The target is large ribosomal subunit protein bL9 from Parafrankia sp.

Target sequence: MKLVLTQEVPGLGSPGDIVDVADGYGRNYLVPRRYAILATRGAERQVAQIKRARDARAVRDLDHAKEIAGQLSGLSVRLVSRAGKEGRLFGSVTAADVVSAVTDAGGPALDRRRVELSTPIKSLGSHTVAVHLHPEVSAKLTVQVTSA

Starting minibinder: GNYDELKTYKVTVRVYDKNGNLLVEEDVLVNIKGNEVTFKLTYDDLDTLDITLNMDLSEEELLTEAMGLIKLYFIIMVGEPGITIEQTPEKIQ

All structures and binding effects described here are computed predictions, not measurements.

## Candidate 1: position 49

Relative to the starting design, glutamate in place of the binder's Leu49 makes an equivalent binder in the predictions. The leucine extends from a strand to rest against the target's Gln49 and Ile50. Glutamate gives up that packing and hydrogen-bonds to the target's Gln49, a polar contact that may offset the loss. The starting design remains the current lead.

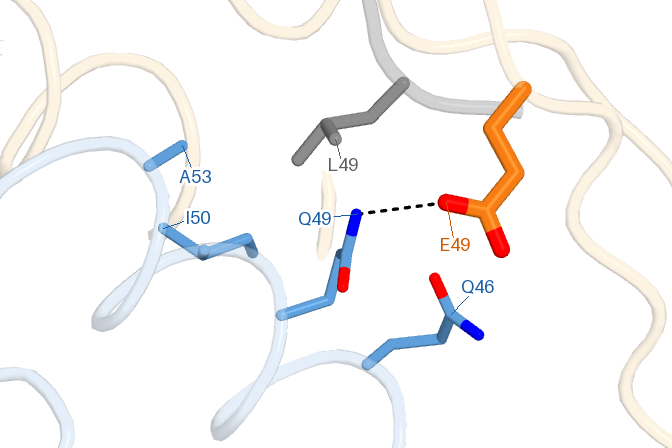
Glutamate in place of Leu49 near the target's Gln46, Gln49, Ile50 and Ala53, with the old side chain gray, the new one orange and target residues blue. The close-ups each come from a single predicted structure, whose polar contacts are dashed; only those that persist from model to model count as bonds in the text.

## Candidate 2: position 73

Leucine in place of Tyr73, on the binder's first helix, seems to hurt predicted binding badly. Both side chains touch the target's Ile50, but neighboring contacts fall away: the binder's Leu69 leaves the target's Gln46, Ile76 leaves Arg54, and Lys71 loses its hydrogen bond to the Arg34 backbone. The larger tyrosine may help seat the whole helix. The change is dropped.

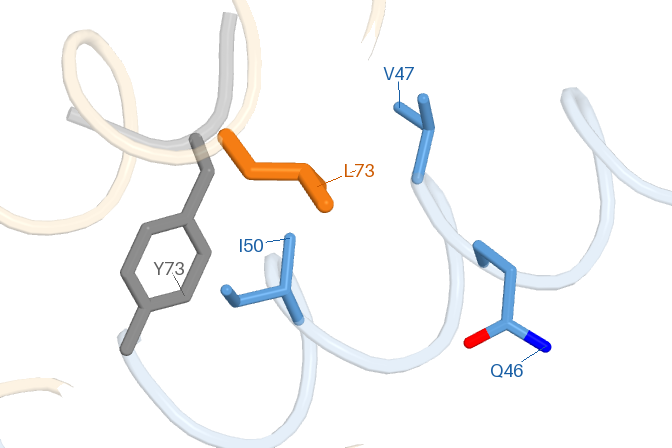
Leucine in place of Tyr73, with the target's Gln46, Val47 and Ile50.

## Candidate 3: position 68

With leucine in place of the binder's Gly68, predicted affinity worsens. The glycine, on the same helix, only grazes the target's Thr6 and Ile37. Leucine reaches the target's Arg34 and Ile37, but the binder's Leu69 loses Ile37, and Lys71 loses its hydrogen bonds to Gln7 and the Arg34 backbone. The added bulk probably crowds a close fit, and the glycine stays.

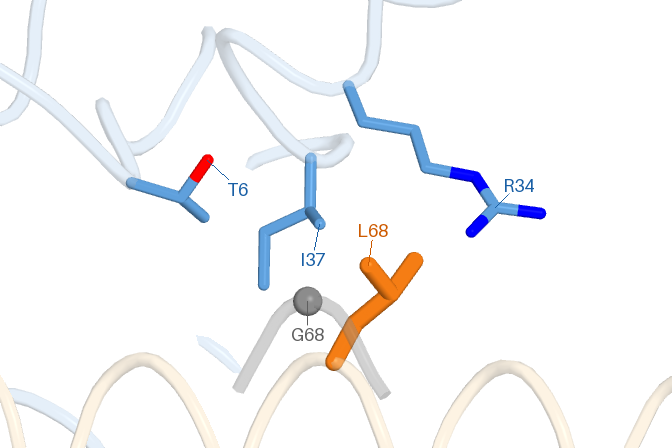
Leucine in place of Gly68, with the target's Thr6, Arg34 and Ile37.

## Candidate 4: position 87

The model suggests that glutamate in place of the binder's Gln87 leaves affinity higher than before. Neither side chain holds a steady target contact from this strand position in the comparison, so the contacts do not explain the gain. The new negative charge may suit the arginine-rich target, whose Arg34 is nearby. This candidate becomes the current lead, and Glu87 carries forward.

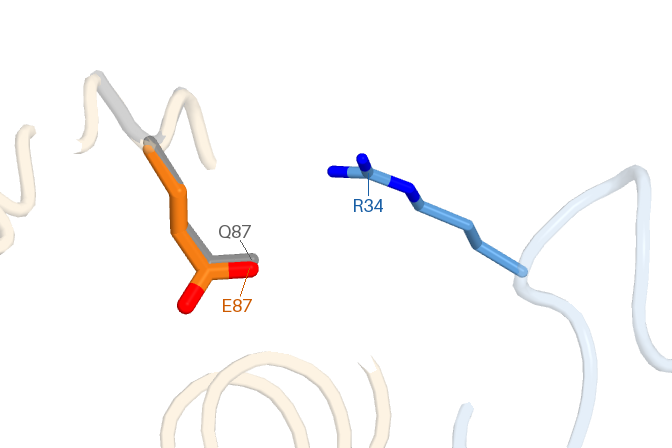
Glutamate in place of Gln87, with the target's Arg34.

## Candidate 5: position 77

Benchmarked against the current lead, the candidate with valine in place of Met77 ranks lower for predicted binding. The long, flexible methionine reaches from the binder's helix to the target's Ile50, Ala53 and Arg54. Valine only brushes the target's Ile50 and Arg57, and is probably too short to cover this patch. A new salt bridge from the binder's Asp45 to Arg57 does not make up the difference, so methionine stays.

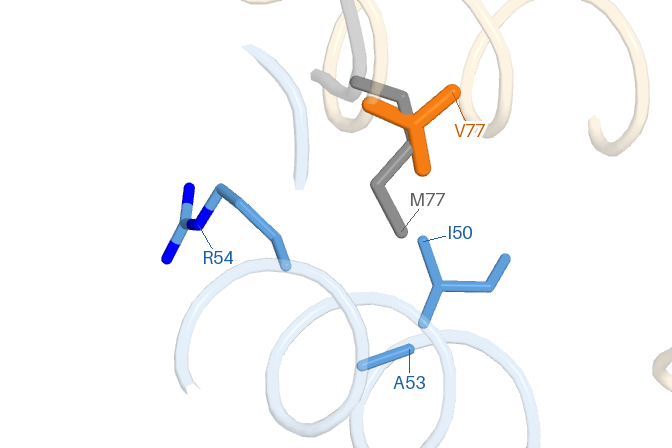
Valine in place of Met77, with the target's Ile50, Ala53 and Arg54.

## Candidate 6: position 72

Versus the current lead, the candidate with serine in place of Leu72 is predicted to be a much weaker binder. This helix leucine nestles among the target's Thr6, Pro15, Gly16 and Val47. Small, polar serine loses that packing and scarcely reaches the target's Val4. The binder also shifts position, with its Glu65 picking up the target's Arg41 and its Leu53 leaving Ala43. Leu72 appears to be a hydrophobic anchor and is retained.

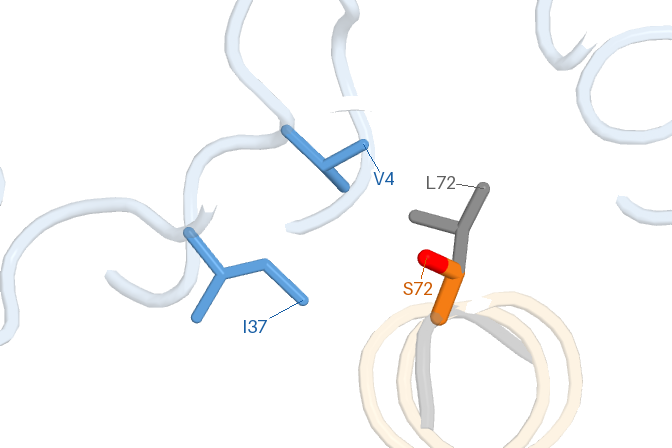
Serine in place of Leu72, with the target's Val4 and Ile37 and the old binder laid onto the new pose.

## Candidate 7: position 49

Relative to the current lead, glutamine in place of the binder's Leu49 gives about the same predicted binding. Packing against the target's Gln49 and Ile50 gives way to a hydrogen bond with its Gln46, while the binder's Thr52 loses a backbone hydrogen bond to that same residue. Together with the glutamate result, this suggests that the position accepts either nonpolar packing or a polar partner for the target's glutamines. The current lead stands.

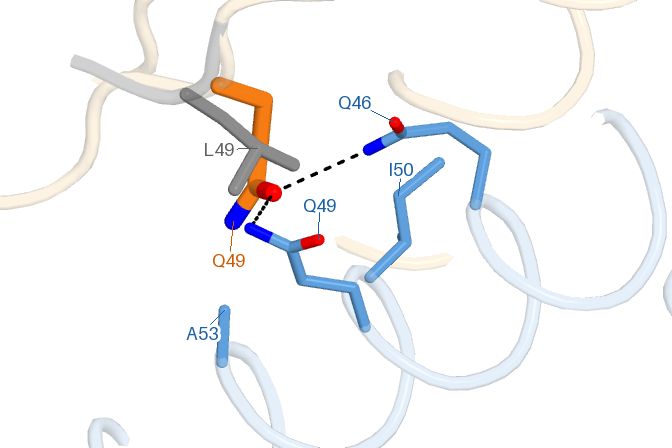
Glutamine in place of Leu49, with the target's Gln46, Gln49, Ile50 and Ala53.

## Candidate 8: position 53

Glutamine in place of the binder's Leu53 seems to do little to predicted binding. The leucine lies on a strand against the target's Ala43, whereas glutamine only skims Gly42, Ala43 and Gln46. Elsewhere, the binder's Asp47 gains salt bridges to the target's Arg57 and Arg60, and Met55 loses touch with Leu38. Either the Ala43 contact contributes little or these shifts balance out. The change is not kept.

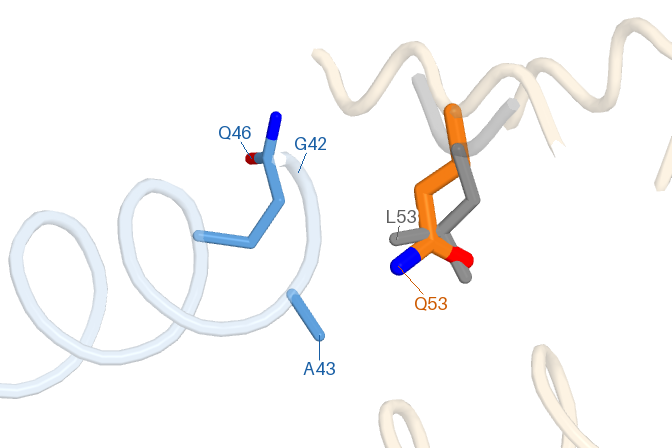
Glutamine in place of Leu53, with the target's Gly42, Ala43 and Gln46.

## Candidate 9: position 65

With glutamine in place of the binder's Glu65, predicted affinity improves. From the helix, both side chains lie against the target's Ile37 and Leu38 and hydrogen-bond to the Leu38 backbone. A neutral amide probably costs less than a charged carboxylate to shield from water beside these nonpolar residues. The binder's Asp47 also gains a salt bridge to the target's Arg60, and Leu49 reaches Ala53, though other contacts are lost. This candidate becomes the current lead, carrying Gln65 and Glu87.

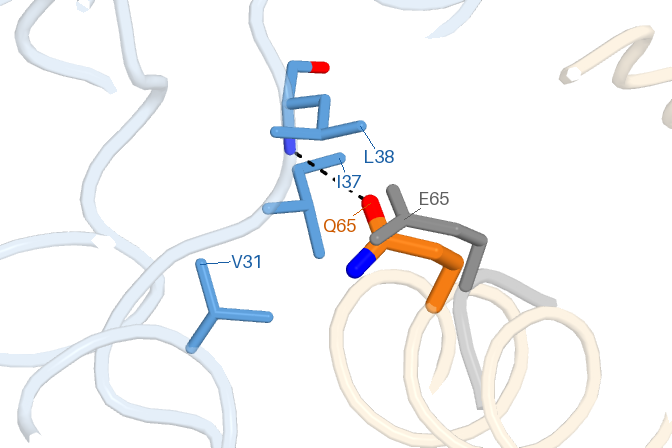
Glutamine in place of Glu65, with the target's Val31, Ile37 and Leu38.

## Candidate 10: position 43

The model suggests that tryptophan in place of the binder's Tyr43 leaves affinity about where it was. Both rings extend from a strand to lie against the target's Arg57, and aromatic faces generally pair well with arginine. The backbone of the binder's Met77 adds a hydrogen bond to Arg57, with no clear benefit. Tyrosine appears to be large enough, and it stays.

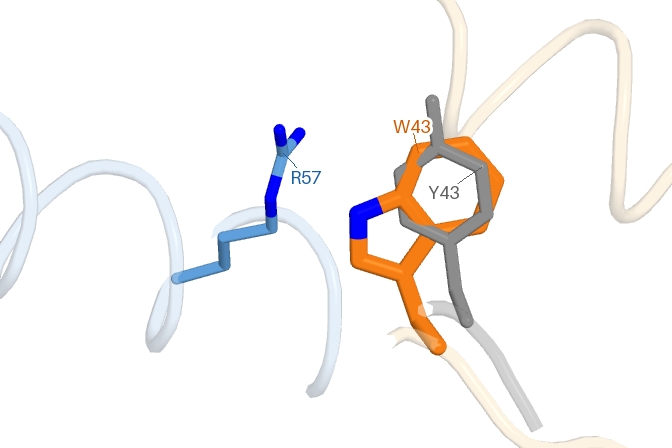
Tryptophan in place of Tyr43, with the target's Arg57.

## Candidate 11: position 73

Benchmarked against the current lead, the candidate with histidine in place of Tyr73 ranks far lower for predicted binding. Histidine still meets the target's Ile50, but the binder's Leu53, Lys71 and Met77 lose packing against the target's Ala43, Gln7 and Ala53, respectively. Since leucine also fares poorly here, neither a small ring nor a nonpolar side chain seems sufficient. Tyrosine's size and shape may be what supports the surrounding interface, and it is retained.

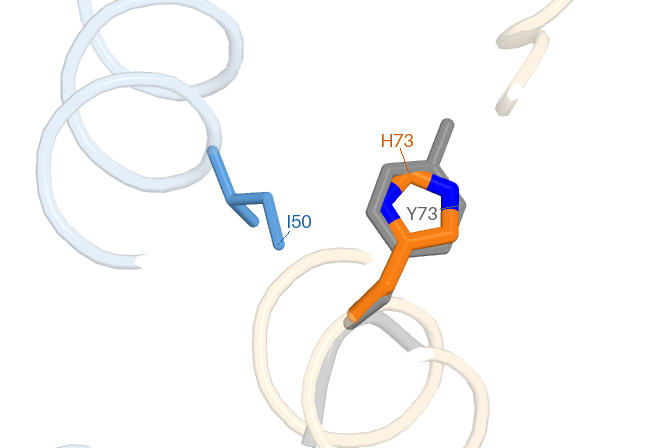
Histidine in place of Tyr73, with the target's Ile50.

## Candidate 12: position 69

Versus the current lead, the candidate with aspartate in place of Leu69 is expected to be a far weaker binder. The leucine projects from the binder's helix onto the target's Ile37 and Ile50. With aspartate, no reliable bound arrangement emerges, so new contacts cannot be assigned. A short, charged side chain is probably a poor match for those isoleucines. The change is dropped.

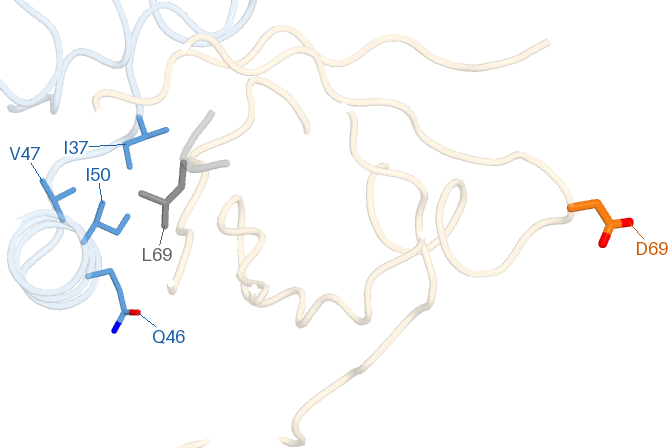
Aspartate in place of Leu69, laid onto the earlier design's pose, with the target's Ile37, Gln46, Val47 and Ile50.

## Candidate 13: position 43

Relative to the current lead, aspartate in place of the binder's Tyr43 makes a poorer binder in the predictions. It trades the ring's contact with the target's Arg57 for a salt bridge to Arg60, and the binder's Met55 also comes off the target's Leu38. Since tryptophan is tolerated, a broad aromatic surface seems to be worth more here than an ion pair. Tyrosine stays.

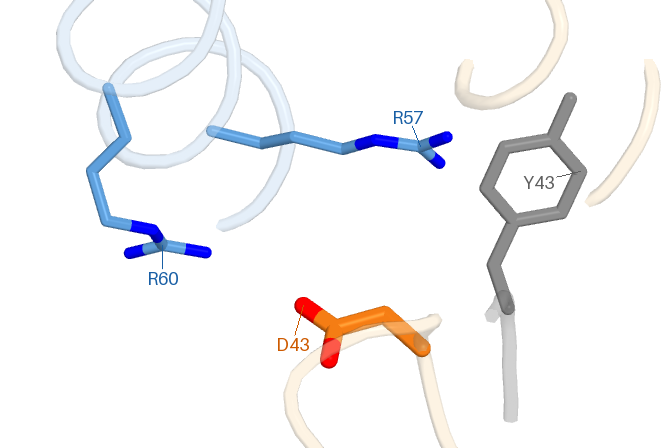
Aspartate in place of Tyr43, with the target's Arg57 and Arg60.

## Candidate 14: position 57

Phenylalanine in place of the binder's Leu57 seems to make little difference to predicted binding. Either side chain reaches from this loop to the target's Leu38. With the ring present, the binder's Met55 and Gln65 stop packing against Leu38, while Thr52 regains its backbone hydrogen bond to the target's Gln46. The larger residue appears to redistribute contacts without net gain, and the current lead stands.

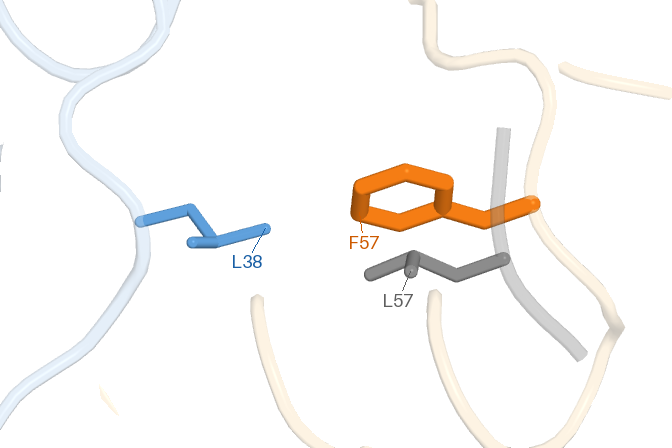
Phenylalanine in place of Leu57, with the target's Leu38.

## Candidate 15: position 69

With glutamate in place of the binder's Leu69, predicted affinity worsens sharply. As with aspartate, the model cannot place the binder with confidence, so nothing can be identified as replacing leucine's contacts with the target's Ile37 and Ile50. The extra length brings no rescue, which points to negative charge or lost hydrophobic packing as the likely problem. Leucine is retained.

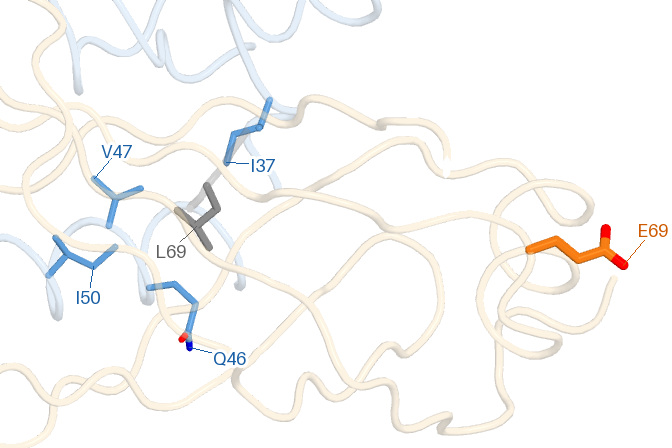
Glutamate in place of Leu69, laid onto the earlier design's pose, with the target's Ile37, Gln46, Val47 and Ile50.

## The resulting design

The best design overall is candidate 9, with glutamine in place of Glu65 and glutamate in place of Gln87. It is predicted to bind far better than the starting design, and its interface is modelled with confidence. In this complex the binder's Glu87 forms a salt bridge with the target's Arg34, a possible reason for its benefit, although that contact is not steady when the change is first made.

Final sequence: GNYDELKTYKVTVRVYDKNGNLLVEEDVLVNIKGNEVTFKLTYDDLDTLDITLNMDLSEEELLTQAMGLIKLYFIIMVGEPGITIEETPEKIQ

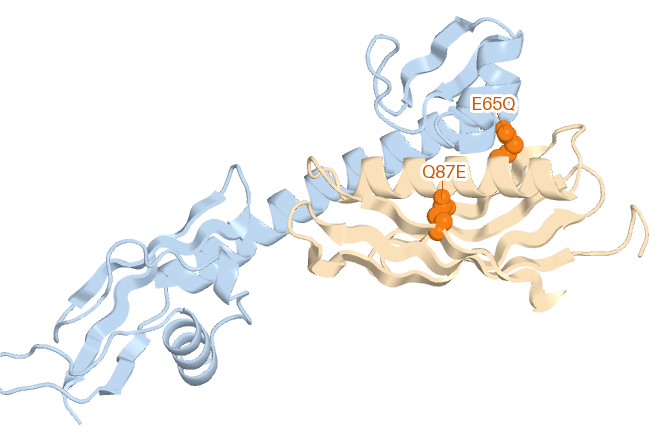
The whole final complex, with the target pale blue, the binder pale orange and the side chains that differ from the start as orange spheres.

## What the target wants

The predictions favor a binder whose helix covers the target's nonpolar surface closely. On the binder, that means leucine at 69 against the target's Ile37 and Ile50, leucine at 72 among Thr6, Pro15, Gly16 and Val47, and tyrosine at 73 on Ile50. Position 77 favors a long side chain such as methionine, while 68 does better with glycine than with leucine.

Around this core, the model prefers neutral glutamine at binder position 65, hydrogen-bonded to the target's Leu38 backbone, and glutamate at 87 near Arg34. Position 43 favors a large aromatic ring against the target's Arg57. Binder positions 49, 53 and 57 tolerate the changes tried, without a clear gain.

The changes to avoid, on these predictions, are acids at binder position 69, serine at 72 and smaller replacements for Tyr73, all of which carry large penalties. Shortening Met77, adding bulk at 68 and trading the ring at 43 for an acid cost less, but are also disfavored.